The site on D,D-heptose 1,7-bisphosphate phosphatase from Helicobacter posed a problem of mixed chemistry. Nonpolar side chains lay among acidic and basic ones, across helix, strand and loop, so a binder had to cover greasy surface while accommodating the charges beside it. Variants of a 67-residue, three-helix minibinder were compared at this site. Every structure, and every gain, loss or lack of change, was estimated by computation rather than measured.

Target sequence: MQKAIFFDRDGVINKDFGYVHKVQDFIFFEDFFACAAAFKTKNYKLIVVTNQSGIERGYYDVEDFLKLSKFMQDSIFKKLKFRLDRIYFCPFLNDEKKRKPAPGMIFQAQSDFNLNLSECLLVGDNISDIKAGQNAGVGELFLINRDFKNIDSNNLNAKVINNLNEIIK

Starting binder: METEEIKRLKAQLREAIKQLRAAIAEAAAGNDTPAIKRKKRRGIKLILPLMARLPFSAIFEVVLEGD

Computed backbone of the complex, before any changes:
Amino acid sequence: MQKAIFFDRDGVINKDFGYVHKVQDFIFFEDFFACAAAFKTKNYKLIVVTNQSGIERGYYDVEDFLKLSKFMQDSIFKKLKFRLDRIYFCPFLNDEKKRKPAPGMIFQAQSDFNLNLSECLLVGDNISDIKAGQNAGVGELFLINRDFKNIDSNNLNAKVINNLNEIIK
Amino acid sequence: METEEIKRLKAQLREAIKQLRAAIAEAAAGNDTPAIKRKKRRGIKLILPLMARLPFSAIFEVVLEGD
Repeated sequence: MQKAIFFDRDGVINKDFGYVHKVQDFIFFEDFFACAAAFKTKNYKLIVVTNQSGIERGYYDVEDFLKLSKFMQDSIFKKLKFRLDRIYFCPFLNDEKKRKPAPGMIFQAQSDFNLNLSECLLVGDNISDIKAGQNAGVGELFLINRDFKNIDSNNLNAKVINNLNEIIK
Repeated sequence: METEEIKRLKAQLREAIKQLRAAIAEAAAGNDTPAIKRKKRRGIKLILPLMARLPFSAIFEVVLEGD
């Protein structure tokens, strides 16, 4: 069985300005590149799971998301000489199986890559990310606090971090 | 080398995207009625299962054909 690290996109890989769908608004967090490289070296699959309800809301369409995803992957390849292994997304406001906090995208990745989820990691910037990982049985959960907000993590089985370098260790 | 299943899924994705593009064009023309909103939602619902079963490169190939 294989291992993966699951990344949320907005707030983890790129700055979250809300409904990011244009290339000009996609600004990487620089610590993502070191994290991706470290886990690639450890033979983890690098997987994105992202809620994209801006599509159902009509703010952008699936093609906008796919073109941005291509830009992201091409930029990663330019810097690191590899791409992320898969990008899963949910464009709906109300998808009780797939939209985080539901685990459906993580279960799809488990099937696609034959993952042992108890040996996987998940990093997200929202409680719904952590709950999706818990619901799927992901072994290590990280809540990244990019904005240095006060976070009540007492009811979360997740480690609170401020940057991705903290999970490389 | 593409399997026959991948070719089949790509053809279905092309058709689903075509339907979605038509609905988006109607909405952009100022006709974003509840019926057109339903067409957009249906188009998205057709696309999602296909994208879950296709490799990333195959999805991009289909999407960028319309550029």

Each mutant was built on and compared with the reference, the best design up to that point.

The swaps M51R in helix 2 and F60W in helix 3 together gave a predicted loss. Binder M51 had rested against target L66 and F89, and binder F60 against target L66 and K70. Added charge or bulk may have suited this patch poorly, but the mutant could not be placed reliably on the target.

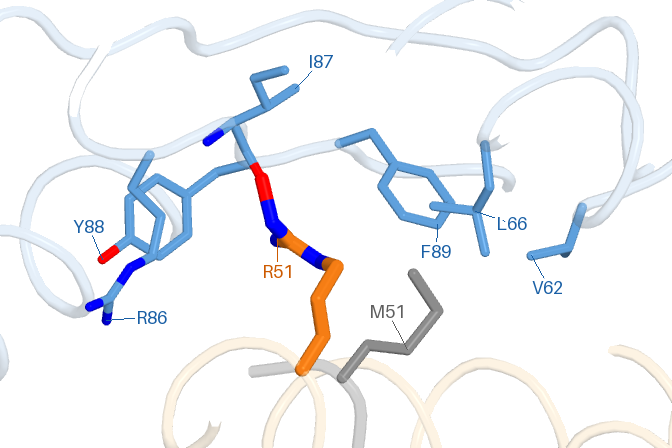
M51R near target L66, I87 and F89, with the old side chain in gray, the new one in orange and target residues in blue. These views use one predicted model apiece and draw its polar contacts as dashes; the text follows the consensus of the predictions, so the two can differ.

With I47E in helix 2 and V63K in helix 3, the modelled interaction got weaker. Binder I47 had grazed target V62, while binder V63 lay against target E63 and L66. Both swaps put charge near nonpolar surface, a plausible cost, although the mutant's binding geometry was uncertain.

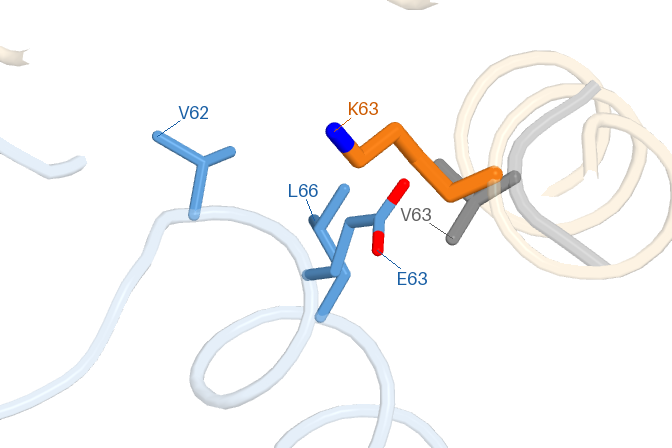
V63K, laid onto the earlier design's pose, beside target V62, E63 and L66.

I17F, in helix 1, was far superior by the score and became the reference. Isoleucine had scarcely reached target E63, whereas phenylalanine packed against both V62 and E63. The larger ring apparently filled space that had been left open, outweighing the lost contact between binder L20 and target V62.

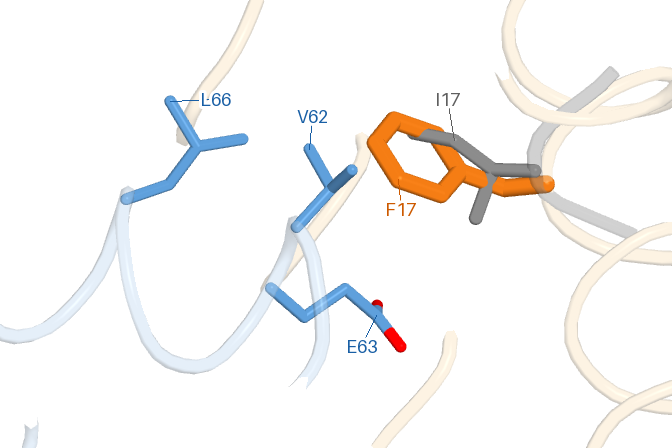
I17F with target V62, E63 and L66.

K45D, in helix 2, was expected to reduce affinity. Lysine had lain against target F92, which aspartate hardly reached. The likely loss was lysine's run of methylene groups, which can cover an aromatic ring.

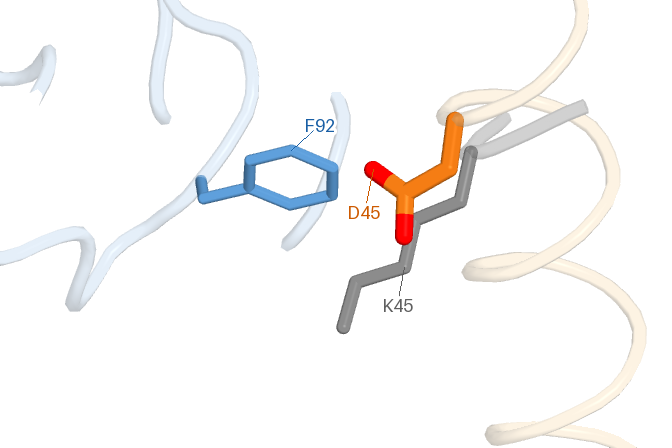
K45D beside target F92.

Pairing K45E with D67Q, at the binder's C terminus, produced a predicted gain, and both were kept. Glutamate preserved the packing on target F92, suggesting that aspartate's problem had been length more than charge. Binder D67 had formed a salt bridge with target K67 but also sat near the like charge of target E63. Glutamine removed that repulsion and only brushed K67. Binder R41 also gained a hydrogen bond to the backbone of target N94. Neither swap could be credited separately.

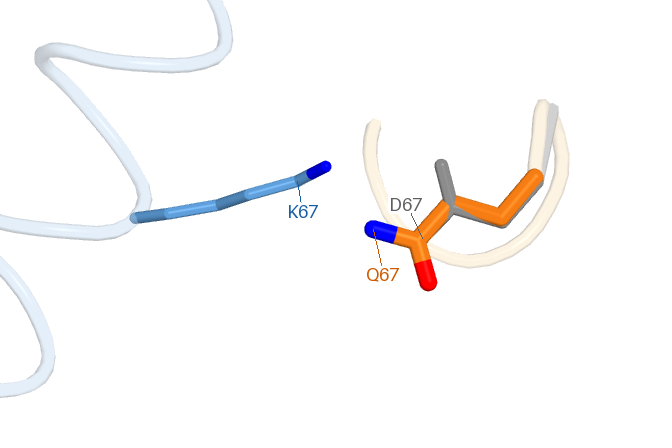
D67Q beside target K67.

F17I, combined with L48D in helix 2, was expected to hurt greatly. Binder L48 had covered target F89, P91 and F92, and aspartate exchanged this for a salt bridge with target K98. Isoleucine at binder position 17 touched only target E63, and binder R41 lost its salt bridge with target E56. The new ion pair probably could not repay so much lost nonpolar contact.

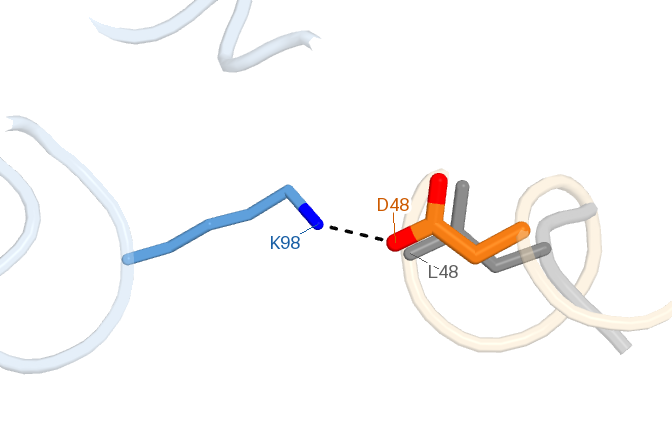
L48D and target K98, with the old binder laid onto the new pose.

The mutant carrying M51F and F60D was far inferior by the score. Binder F51 met the same target residues as methionine, L66 and F89. At binder position 60, aspartate retained target K70 but gave up K67, and binder V63 left target E63. Losing the F60 ring was a plausible cause, though a poor fit of the rigid F51 could not be excluded.

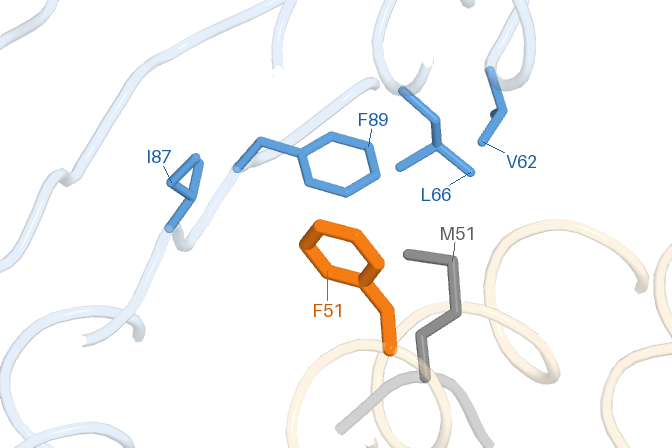
M51F among target V62, L66, I87 and F89.

G43L, in helix 2, made the modelled interaction stronger and was carried forward. Neither residue touched the target consistently, so contacts did not explain the result. Leucine favors helices much more than glycine does and may have steadied this segment.

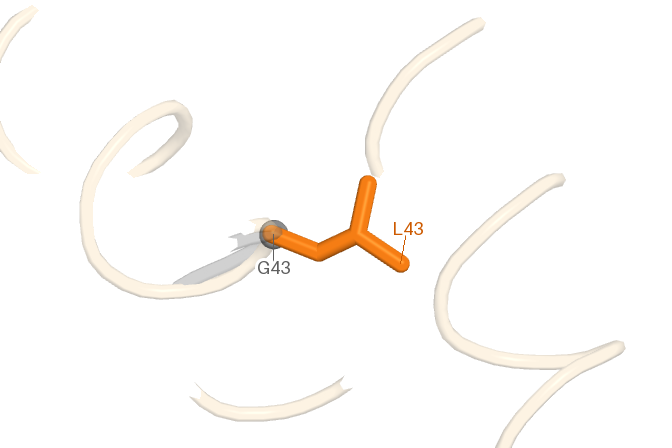
G43L, with no target residue near enough to be drawn.

Together, I24L in helix 1 and F56Q in helix 3 were expected to enhance affinity, and both entered the reference. Leucine lay against target D61, as isoleucine had. Binder F56 had leaned on target K70, whereas glutamine formed a hydrogen bond to the backbone of target I87, in a strand. The backbones of binder M51 and L54 also gained hydrogen bonds to target R86, and binder F60 reached target S69, suggesting a closer fit in this region.

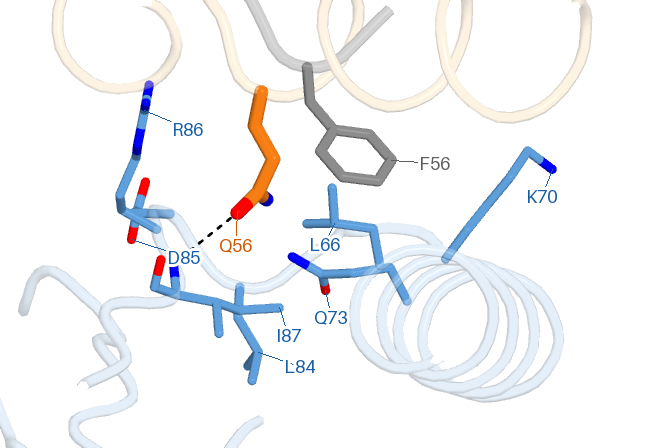
F56Q with target K70, Q73, R86 and I87.

F17N brought a large predicted loss. The binder's ring by now spanned target V62, E63 and L66, while asparagine made no lasting contact. Helix 3 both gained and lost contacts, but the simplest inference was that a short polar side chain left this patch uncovered.

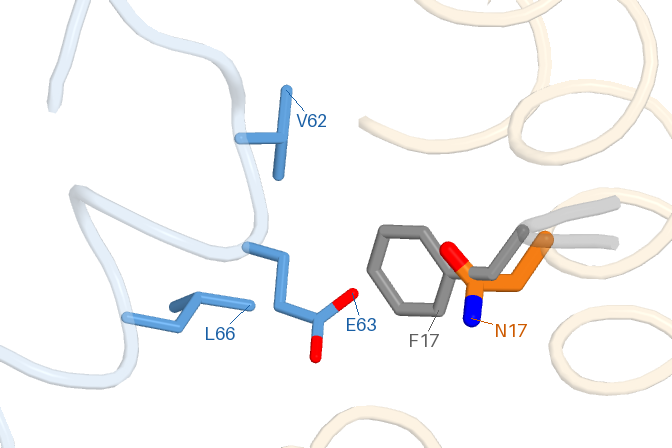
F17N with target V62, E63 and L66.

The reversal Q56F was inferior by the score. Phenylalanine returned to target K70, and the hydrogen bond to target I87 disappeared, along with those from the binder backbone to target R86. Because binder L24 stayed in place, this mutant isolated a benefit of glutamine, probably the polar pairing it allowed along the strand.

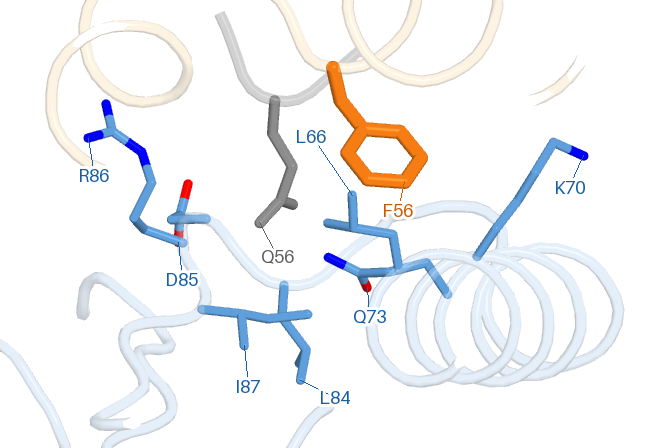
Q56F with target K70, Q73, R86 and I87.

When F17G was joined by L64Y in helix 3, the modelled interaction got much weaker. Glycine abandoned the ring's contacts with target V62, E63 and L66. Tyrosine kept leucine's contact with target K70 and added K67, while binder Q56 shifted its hydrogen bonding from target I87 to Q73 and the backbones of L84 and D85. Given the F17N result, the missing ring was the likelier cause.

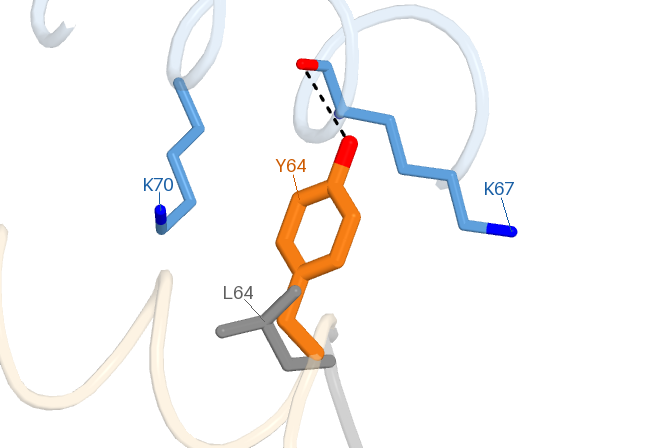
L64Y beside target K67 and K70.

F17Y was expected to hurt. Tyrosine still covered target V62 and E63 and added a hydrogen bond to the E63 backbone, but it no longer met L66. Binder Q56 also lost its bond to target I87. Accommodating the hydroxyl may have displaced the binder enough to cost more than the new bond returned.

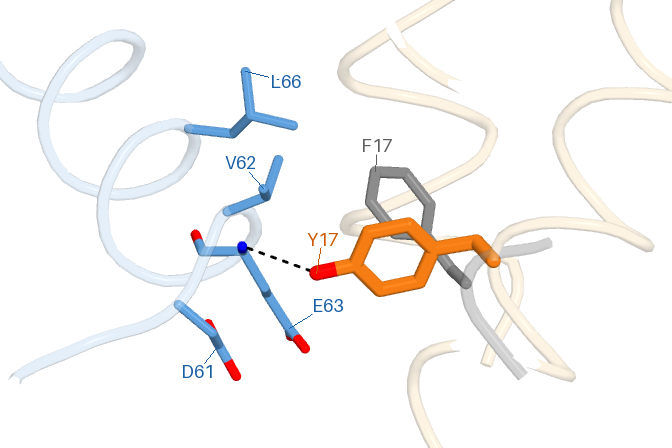
F17Y with target D61, V62, E63 and L66.

A52N, in helix 2, left the predicted affinity essentially unchanged and was not kept. Alanine had skimmed target R86, and asparagine instead rested against target Q108. This peripheral contact seemed to offer little net benefit.

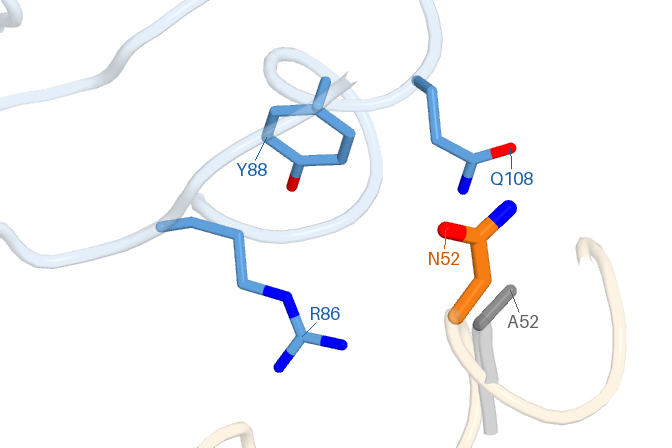
A52N near target R86, Y88 and Q108.

L64M was about level by the score, so leucine stayed. Methionine touched target K67 as well as K70, and binder Q56 reached target R86, but binder Q67 lost its contact with target K67. The changes may simply have offset one another.

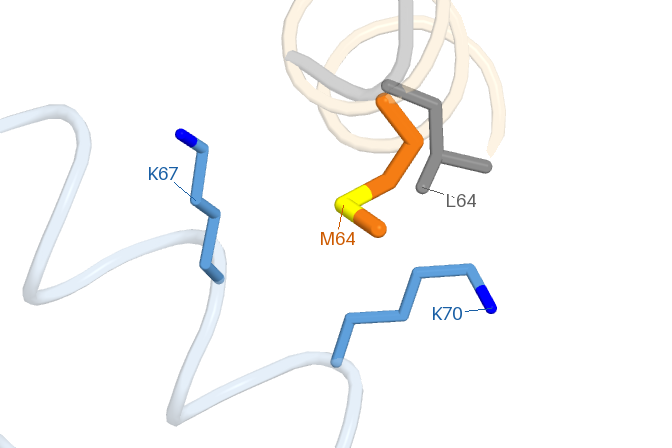
L64M beside target K67 and K70.

For R41L in helix 2 together with Q56D, the result was a predicted loss. Leucine lay against target E56 and F92 but could make neither arginine's salt bridge to E56 nor its hydrogen bond to the N94 backbone. Aspartate traded glutamine's bond to target I87 for packing and a salt bridge with target R86. That ion pair apparently did not compensate, although the cost could not be divided between the swaps.

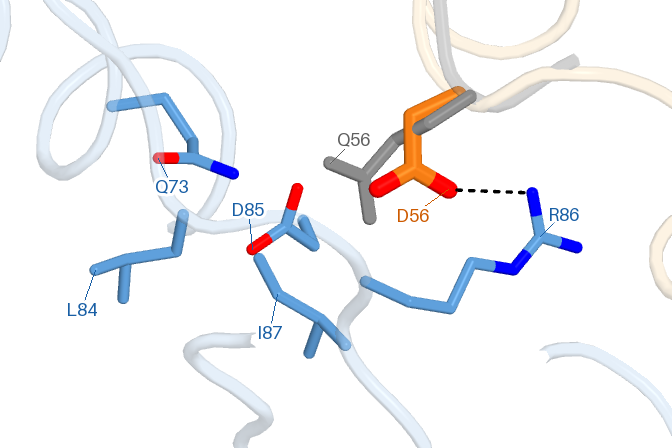
Q56D with target Q73, D85, R86 and I87.

K37R in helix 2, paired with F60I, was expected to reduce affinity. Neither residue at binder position 37 engaged the target steadily. Binder F60 had stretched across target S69, K70 and Q73, whereas isoleucine reached only K70. The binder's backbone bonds to target R86 were lost too, as was the contact of binder F17 with target L66. The contacts therefore pointed to F60I, without isolating it.

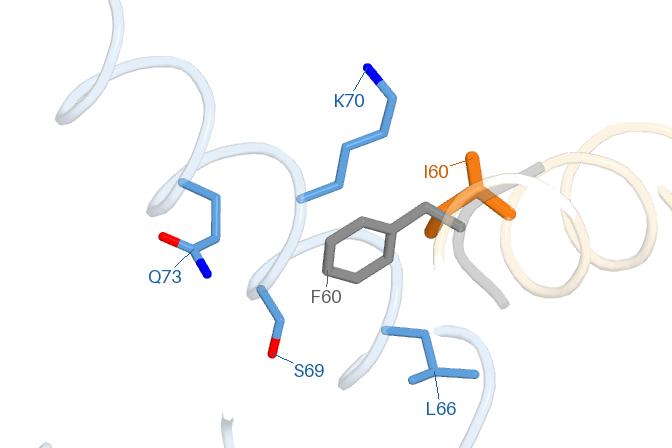
F60I with target L66, S69, K70 and Q73.

Combining A52H with Q56F made the modelled interaction far weaker. Histidine reached target Y88 and Q108, where alanine had only grazed R86. Phenylalanine settled against target Q73, the hydrogen bonds to target I87 and R86 vanished, and binder I59 left target L66. The loss exceeded that of Q56F alone, suggesting that histidine added a cost in this combination.

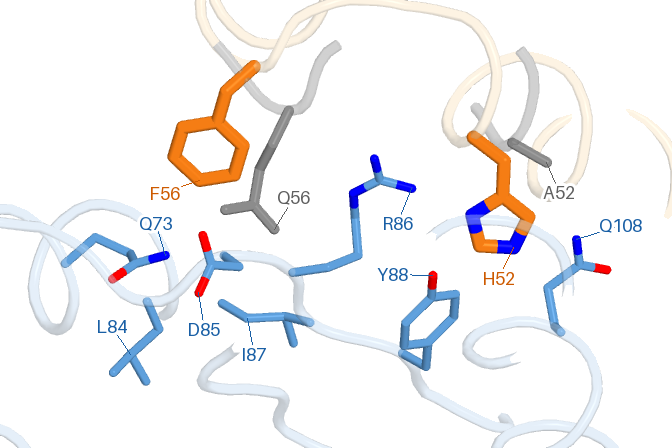
Q56F and A52H with target Q73, R86, I87, Y88 and Q108.

The best design overall carried I17F, I24L, G43L, K45E, F56Q and D67Q. It was far superior to the starting binder by the score, and its interface was predicted with confidence.

Final binder: METEEIKRLKAQLREAFKQLRAALAEAAAGNDTPAIKRKKRRLIELILPLMARLPQSAIFEVVLEGQ

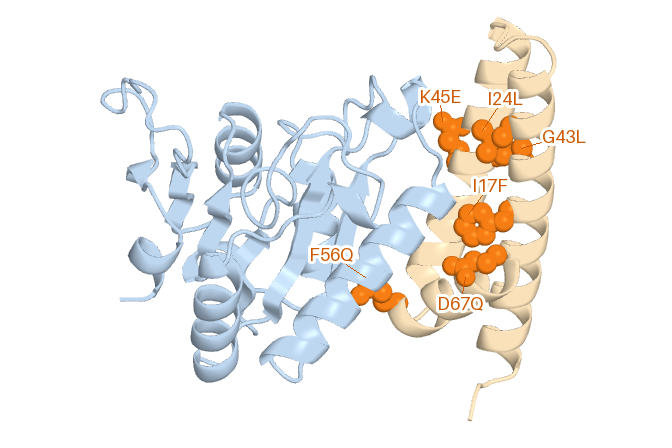
The whole final complex, with the target in pale blue, the binder in pale orange and side chains that differ from the start as orange spheres.

The predictions favored a binder that covered the target's nonpolar patches and placed polar groups precisely around them. The clearest preference was for phenylalanine at binder position 17, over target V62, E63 and L66, where smaller residues and even tyrosine were inferior. Glutamine was preferred to phenylalanine at binder position 56, bonding to the backbone of target I87 while the binder's own backbone engaged target R86. Leucine was preferred to glycine at binder position 43, perhaps for helix stability, and binder position 45 appeared to need a side chain long enough to lie on target F92.

Evidence from paired swaps was less direct. It favored keeping binder L48 over target F89, P91 and F92, nonpolar binder M51 and V63 around target L66, and binder F60 along target S69, K70 and Q73. At the rim, it favored binder R41 opposite target E56 and a neutral side chain at binder position 67. The changes to avoid were charges in place of the nonpolar anchors, smaller substitutes for the phenylalanine rings at binder positions 17 and 60, and new salt bridges or hydrogen bonds gained at the expense of existing packing or the pairing with the target strand.